# Designing an antibody against a bacterial ferredoxin

The target is a bacterial ferredoxin, a member of a family of small iron–sulfur proteins that carry electrons. Its binding site combines helix and strand surfaces with neighbouring loops.

Target sequence: MAIDKVWRDDDINTCVACKICQSFAPRVFKVFDKMIVMPGVDYDKYENEIREAVESCPTGIIKIEHK

Starting antibody Fv: VH: QVQLPESGPRLVKPSETLSLTCSVSGESISSDDYYWTWIRQHPGKGLEWIGNIYYSGSAYYSPSLKTRLTISIDTSKNQFYLRLNSATAADTAVYYCARDLEPDPRLPSPDSGIDVWGQGTTVTVSS VL: DIVMTQSPLSLPVTPGEPASISCRSSQSLRLRRGIDLLDWYLQKPGQSPQLLIYLHFSRASGVPDRFSGSGSGTYFTLKISRVEAEDVGVYYCMQSLRLPDTFGQGTKVEIK

Backbone model:
């Protein structure tokens, strides 16, 4: 499934700045005080890495939407 | 050949601001792959990671220094900077700037880690 | 913060003999099976640190194959199969799984 959107859902939980998502997909996620989703990225290029980051986020705040 | 010379005053008076510059040569500081990092080492002690910055200007500061620490970057000068306000004798250390490489997980054997270090500059905080 | 504890803190060695340094983390460093975010650095006397091992077992460019890393989770080992005089210095492990990145206290390797 092609990925259309990726975002951090702060309504579910708070990012704990653990760098796990950045470690899986460093071109998509950058972690500072909290994780940010990098703008202007072709998410389809990193589909497997994004999926791993979603599955591994300890607070479950990374959401994706398919095309 | 990438080099990261540190520069700045070697003696700082207590309560004043410790300011250092890292000049990046041999490559552009504007890279998606790197975090530009500050690490310090107190006399006779081990290494302390203190913060980093991405070329966009986004930075992280170690909690122990966060209230006094600013890291900034000037991509037009190919430099990044350390400012530590309200210096005390406990800030006396060798300060290193360094390049931290984020691995590309799609490669079978990606490079990773803090692979380029400056020579270090000793800063003494003393009256 | 993740606490990194090295053992031993001082390691006198005889050239030609093997050496081993351990590093323990207060939390697991595993990203996924086979990938733990643990690096090893060497600081030779009077020099800046240099990267030896990254991703717990991968050797950095130019590092001799007598250096090897192993371990997983919370316990990691750096081995030198045959110590040479140029291997003296302080060895540090570092974790990069959770901010802030943290180093172990260092292990000083010296010729006895």
């Amino acid at each position: 499934m092609a990925i259309d959107k990726v975002w951090r859902d702060d309504d579910i939980n708070t990012c704990v700045a653990c760098k796990i998502c950045q470690s899986f997909a460093p071109r998509v996620f950058k972690v500072f005080d909290k994780m940010i989703v990098m703008p202007g990225v072709d998410y389809d290029k990193y589909e497997n890495e994004i999926r791993e980051a979603v599955e591994s986020c300890p607070t479950g705040i990374i959401k994706i939407e398919h095309k | 050949q990438v080099q990261l010379p540190e520069s700045g005053p070697r003696l700082v008076k207590p309560s004043e601001t410790l300011s250092l510059t890292c000049s990046v040569s041999g490559e552009s500081i504007s890279s998606d792959d790197y975090y530009w990092t500050w690490i310090r080492q107190h006399p006779g002690k081990g290494l302390e990671w203190i913060g980093n910055i991405y070329y966009s200007g986004s930075a992280y500061y170690s909690p122990s220094l966060k209230t006094r620490l600013t890291i900034s970057i000037d991509t037009s000068k190919n430099q990044f900077y350390l400012r530590l306000n309200s210096a005390t004798a406990a800030d006396t250390a060798v300060y290193y700037c360094a390049r931290d490489l984020e691995p590309d997980p799609r490669l079978p054997s990606p490079d990773s880690g803090i692979d380029v270090w400056g020579q270090g500059t000793t800063v003494t905080v003393s009256s | 913060d993740i606490v990194m504890t090295q053992s031993p803190l001082s390691l006198p060695v005889t050239p030609g003999e093997p050496a081993s340094i351990s590093c323990r983390s207060s939390q697991s460093l595993r990203l996924r099976r086979g990938i733990d975010l643990l690096d090893w650095y060497l600081q030779k006397p009077g020099q800046s640190p240099q990267l030896l091992i990254y991703l717990h077992f991968s050797r950095a460019s130019g590092v001799p194959d007598r250096f090897s890393g192993s371990g997983s989770g919370t316990y990691f080992t750096l081995k030198i199969s045959r110590v040479e005089a140029e291997d003296v210095g302080v060895y540090y492990c570092m974790q990069s799984l959770r901010l802030p990145d943290t180093f172990g206290q260092g292990t000083k390797v010296e010729i006895k």

Target Gln22, Ser23 and Phe24 lie in a helix, Lys30 and Val31 in a strand, and Cys18, Lys19, Pro26, Arg27 and Phe32 in loops. Antibody residues are marked HC (heavy chain) or LC (light chain) and numbered sequentially along each chain; unmarked numbered residues belong to the target.

All structures and binding effects here are model predictions, and experiments might show something different. Each trial is compared with the parent, the best design up to that point.

## The Phe32 region and the surrounding loops

### Trial 1

Problem: What does HC Tyr35→Phe + LC Leu99→Asn do?

Solution: Predicted affinity rises, and this becomes the parent. In CDR-H1, removing the hydroxyl costs a hydrogen bond to Gln22, but the ring still lies against Gln22 and Phe32 and adds Lys30. In CDR-L3, leucine touched Lys19 and Val31, whereas asparagine hydrogen-bonds to Lys19 and the Phe32 backbone. An amide plausibly suits these polar groups, though neither change is tested alone.

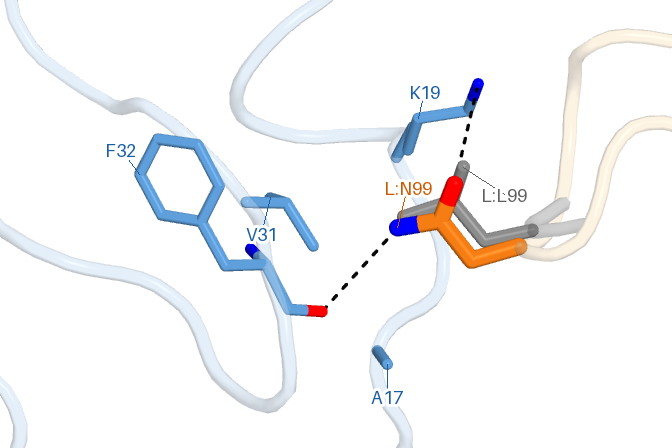
LC Leu99→Asn near Ala17, Lys19, Val31 and Phe32, with the old side chain gray, the new one orange and target residues blue. Here and below, any dashes link polar atoms that lie close in one sampled model; only those that persist from model to model count as bonds in the text.

### Trial 2

Problem: How does HC Asp33→Met + HC Tyr54→Arg + HC Pro103→Ala + LC Ser96→Ala fare?

Solution: The variant is predicted to bind far more weakly and is dropped. It cannot be placed reliably on the target. In the parent, HC Asp33 pairs with Arg27, HC Tyr54 rests on Lys30 and Phe32, HC Pro103 grazes Pro26, and LC Ser96 makes a backbone hydrogen bond to Lys19. Losing a salt bridge while putting arginine beside Lys30 may be costly, but no single change can be blamed.

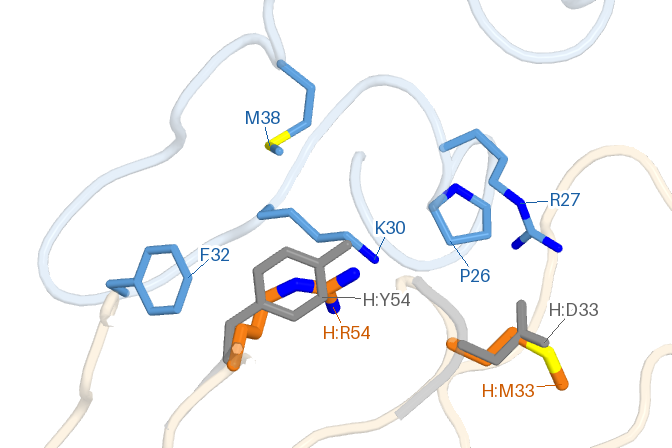
HC Tyr54→Arg + HC Asp33→Met, overlaid on the parent's pose near Arg27, Lys30 and Phe32.

### Trial 3

Problem: What follows from HC Arg106→Phe in CDR-H3?

Solution: Predicted affinity is about the same, so the parent stays. Arginine touched Tyr46 and Glu49 but sat near the like-charged Lys45. Phenylalanine removes that repulsion and contacts Lys45 and Tyr46. Elsewhere, CDR-L3 gains contacts while the heavy chain loses some, so the effects may cancel.

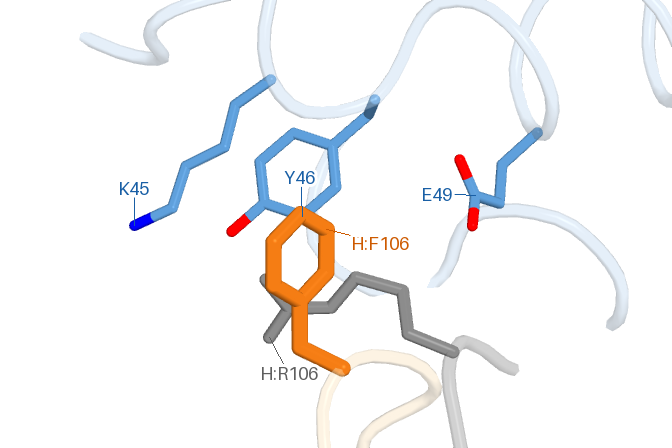
HC Arg106→Phe beside Lys45, Tyr46 and Glu49.

### Trial 4

Problem: What is the effect of HC Tyr60→Phe + HC Glu102→Asp?

Solution: Predicted affinity falls sharply, and the pair is discarded. No dependable binding geometry emerges. The parent's tyrosine lies against Phe32 and Asp33 of the target, while its glutamate hydrogen-bonds to Gln22 and touches Pro26. The changes remove just a hydroxyl and a methylene, and those contacts do not reveal which loss matters.

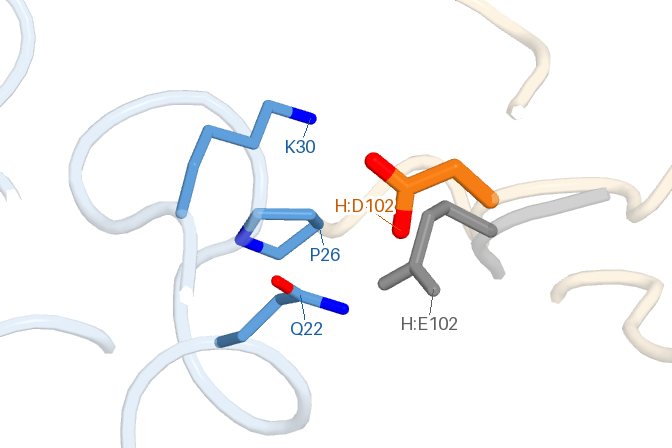
HC Glu102→Asp, overlaid on the parent's pose near Gln22, Pro26 and Lys30.

### Trial 5

Problem: How does HC Ser58→Asn in CDR-H2 affect the design?

Solution: It is predicted to bind more tightly and becomes the parent. Both residues touch Phe32, and HC Arg106 gains a contact with Lys45. The larger amide may cover the aromatic ring better, although the contacts offer no clear explanation.

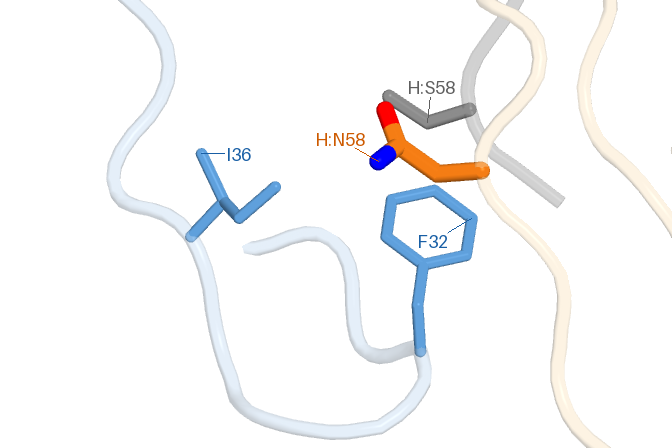
HC Ser58→Asn beside Phe32 and Ile36.

### Trial 6

Problem: What happens with HC Tyr60→Leu?

Solution: This variant is inferior by the score and is set aside. Tyrosine spanned Ala17 and Phe32; leucine touches Val31 and Phe32. HC Arg106 gains a hydrogen bond to the Lys45 backbone, but LC Asn99 stops packing against Lys19. Tyrosine's full length and shape may fit best here, since phenylalanine also appeared in a losing variant.

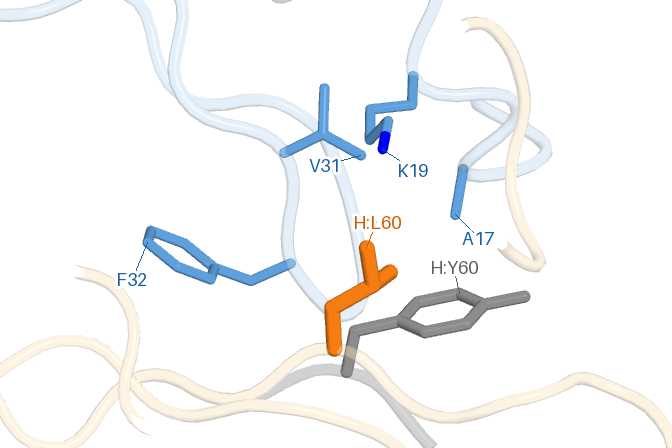
HC Tyr60→Leu among Ala17, Lys19, Val31 and Phe32.

## The Gln22 helix and the loops beside it

### Trial 7

Problem: What does HC Glu102→Thr do in CDR-H3?

Solution: Predicted affinity is essentially unchanged, and the parent is retained. Glutamate touched Gln22 and Pro26, while the shorter threonine reaches only Pro26. HC Arg106 also loses a salt bridge to Glu49. A negative charge at HC 102 therefore seems dispensable.

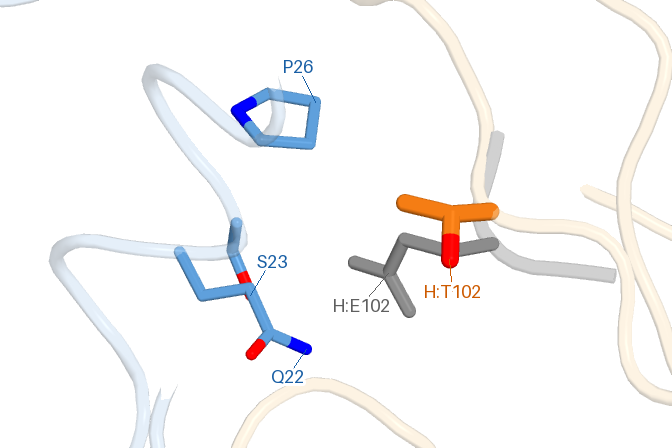
HC Glu102→Thr near Gln22, Ser23 and Pro26.

### Trial 8

Problem: How does LC Leu31→Arg + LC Asn99→Glu compare with the parent?

Solution: Predicted affinity is much lower, so neither change is kept. The model finds no convincing complex. The CDR-L1 leucine had covered Ser23 and Phe24, and the asparagine had hydrogen-bonded to the Ala17 backbone and nestled against Cys18 and Lys19. Arginine may suit that hydrophobic patch poorly, and glutamate's side chain cannot donate hydrogen bonds. Either could contribute.

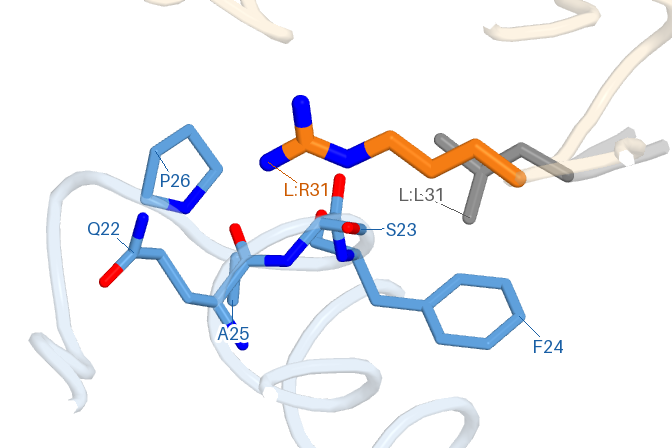
LC Leu31→Arg, overlaid on the parent's pose near Ser23, Phe24 and Pro26.

### Trial 9

Problem: What comes of HC Asp33→Gly + HC Glu102→Tyr + LC Leu37→Phe + LC Ser96→Phe?

Solution: The variant is far inferior by the score and is dropped. Its position on the target is uncertain. Glycine cannot keep the Arg27 salt bridge, and large rings replace residues beside Gln22 and Pro26 (HC 102), Ser23 (LC 37) and Lys19 (LC 96). Crowding and the lost charge pair are possible causes that this trial cannot separate.

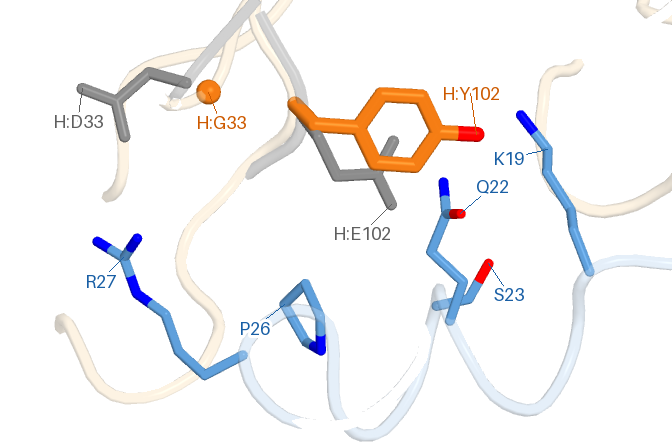
HC Glu102→Tyr + HC Asp33→Gly, overlaid on the parent's pose near Gln22, Pro26 and Arg27.

### Trial 10

Problem: What does the charge reversal LC Arg98→Glu do?

Solution: Predicted affinity falls, and the parent stands. Arginine only brushed Cys18 and Lys19. Glutamate sits against Cys18 but forms no salt bridge with Lys19. Elsewhere, LC Asn99 gains a hydrogen bond to the Val31 backbone and HC Arg106 leaves Lys45. A carboxylate without a partner may be unfavorable here, though the contacts do not settle it.

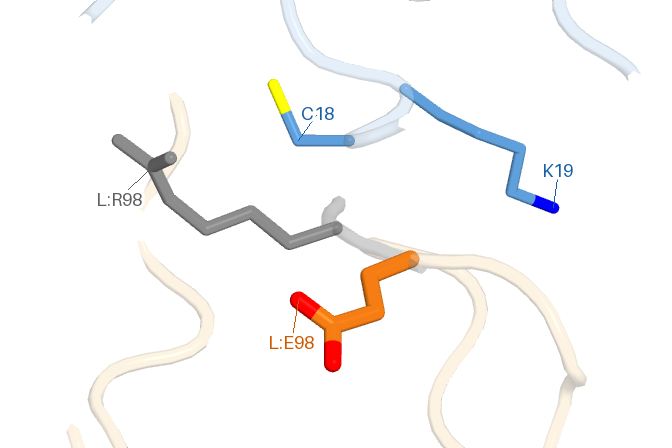
LC Arg98→Glu beside Cys18 and Lys19.

### Trial 11

Problem: What is the result of HC Pro105→Val in CDR-H3?

Solution: Predicted affinity is higher, making this the parent. Proline lay against Phe24 and Pro26. Valine contacts Ser23 and Phe24 and forms a backbone-to-backbone hydrogen bond with Ser23, probably helped by the backbone NH that proline lacks. HC Asp104 takes over the Pro26 contact, and HC Arg106 moves away from Tyr46 and the like-charged Lys45.

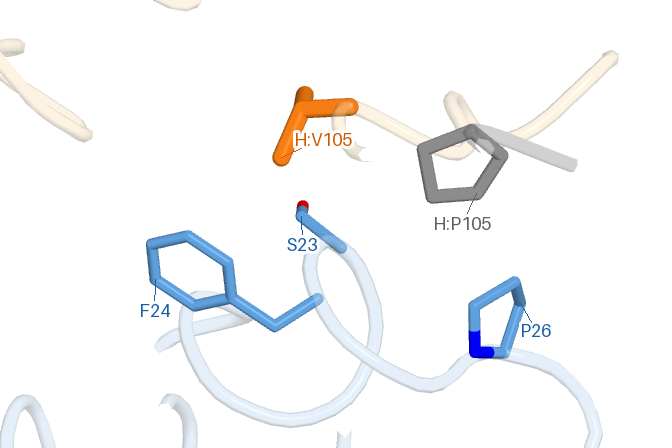
HC Pro105→Val near Ser23, Phe24 and Pro26.

### Trial 12

Problem: How does HC Asp32→Glu + HC Glu102→Ile perform?

Solution: The design is predicted to bind more tightly, and both changes carry forward. The longer acid in CDR-H1 makes a salt bridge with Arg27, although the backbone hydrogen bond to Lys30 disappears. Isoleucine trades a hydrogen bond with Gln22 for packing against Gln22 and Lys30, whose aliphatic stems could suit it. HC Tyr54 also reaches Met38. Either change could account for the gain.

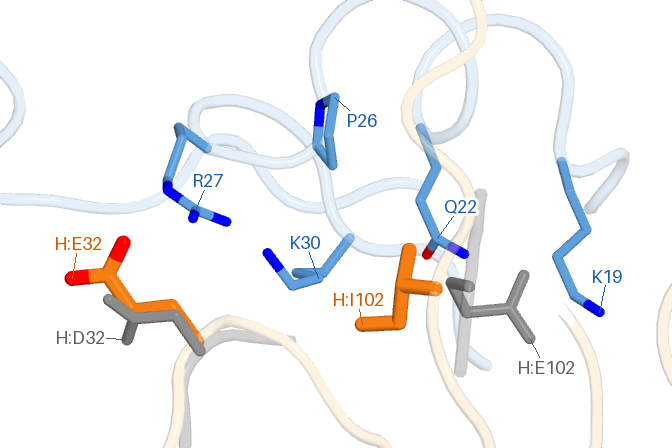
HC Glu102→Ile + HC Asp32→Glu near Gln22, Arg27 and Lys30.

## CDR-H2 and the two CDR3 loops

### Trial 13

Problem: What does HC Ala59→Ser in CDR-H2 do?

Solution: Predicted affinity holds level, so alanine stays. Both residues merely skim Phe32, and the added hydroxyl finds no target partner. HC Tyr54 loses its Met38 contact with little apparent cost.

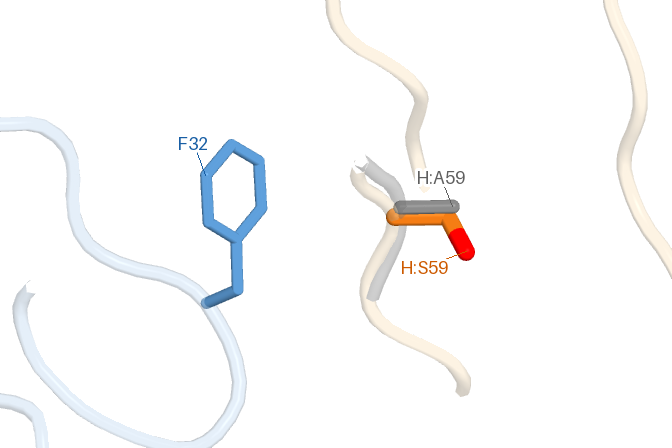
HC Ala59→Ser beside Phe32.

### Trial 14

Problem: What follows from HC Ser56→Thr + HC Arg106→Ser + LC Leu97→Phe + LC Arg98→Met?

Solution: The combination is superior by the score and becomes the parent. LC Phe97 keeps the backbone hydrogen bond with Lys19 and adds packing on Cys18 and Ile20, a plausible source of the gain. LC Met98 retains Cys18 but loses Val16. HC Ser106 keeps only Glu49, giving up Phe24, Asn48 and a salt bridge to Glu52. HC Thr56 just reaches Met38, where serine had no steady contact. The individual contributions are unknown.

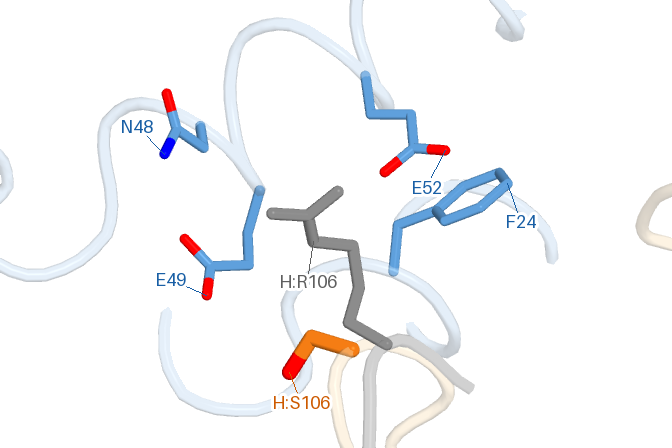
HC Arg106→Ser near Phe24, Asn48, Glu49 and Glu52.

### Trial 15

Problem: How does HC Phe35→His + HC Asn58→Arg + HC Asp104→Asn + LC Asn99→Leu fare?

Solution: Predicted affinity is lower, and the parent is kept. Histidine only grazes the surface where phenylalanine packed against Gln22, Lys30 and Phe32. Leucine loses asparagine's hydrogen bonds to Lys19 and the Val31 and Phe32 backbone. HC Arg58 adds an Ile36 contact and a salt bridge to target Asp33, but HC Lys66 loses its own bridge to that residue. HC Asn104 still touches Pro26. Looser packing and lost hydrogen bonds may share the blame.

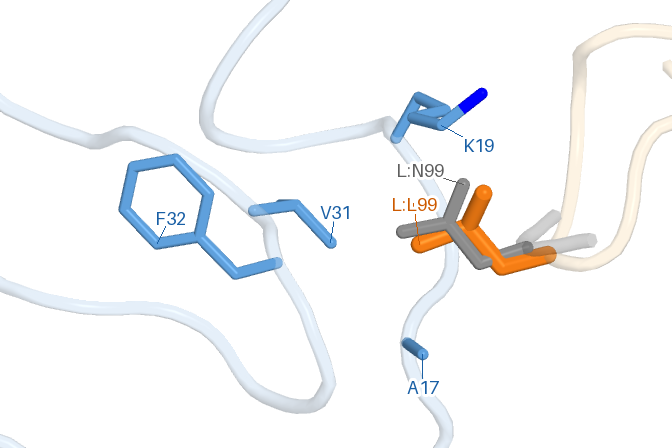
LC Asn99→Leu among Ala17, Lys19, Val31 and Phe32.

## The whole interface

The best design comes from trial 14 and accumulates the changes of trials 1, 5, 11, 12 and 14. It is far superior to the start by the score, and its interface is predicted with confidence.

Final design: VH: QVQLPESGPRLVKPSETLSLTCSVSGESISSEDYFWTWIRQHPGKGLEWIGNIYYTGNAYYSPSLKTRLTISIDTSKNQFYLRLNSATAADTAVYYCARDLIPDVSLPSPDSGIDVWGQGTTVTVSS VL: DIVMTQSPLSLPVTPGEPASISCRSSQSLRLRRGIDLLDWYLQKPGQSPQLLIYLHFSRASGVPDRFSGSGSGTYFTLKISRVEAEDVGVYYCMQSFMNPDTFGQGTKVEIK

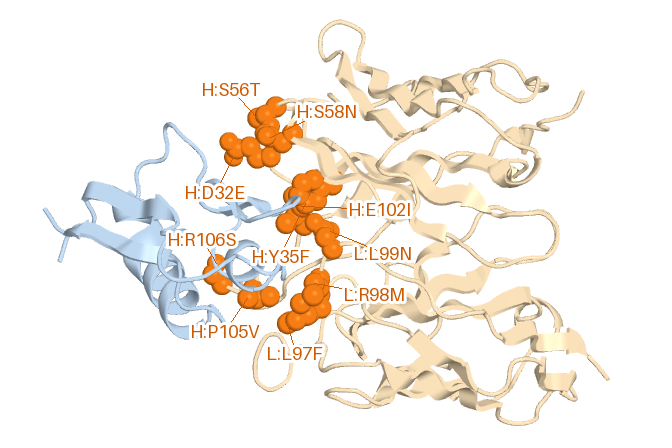
The final complex, with the target pale blue, the antibody pale orange and side chains that differ from the start as orange spheres.

Around Phe32 and Lys30, the predictions favor aromatic rings at HC 35, 54 and 60, with asparagine at HC 58. Acids at HC 32 and 33 pair with Arg27, while HC Lys66 meets target Asp33.

Along the helix, the favored design is hydrophobic: LC Leu31 and LC Phe97 cover Ile20, HC Ile102 lies on Gln22, and HC Val105 touches Phe24 while bonding to the Ser23 backbone. Lys19 receives polar partners in the LC Ser96 backbone, LC Asp101 and LC Asn99, which also bonds to the target backbone. HC 59 and 106 appear tolerant.

Single changes support HC Asn58 and HC Val105, and argue against leucine at HC 60 and glutamate at LC 98. Less certainly, because they come from combined changes, the predictions disfavor removing the HC 33 acid, putting arginine at HC 54 or LC 31, crowding the helix with several new rings, and replacing the LC 99 amide.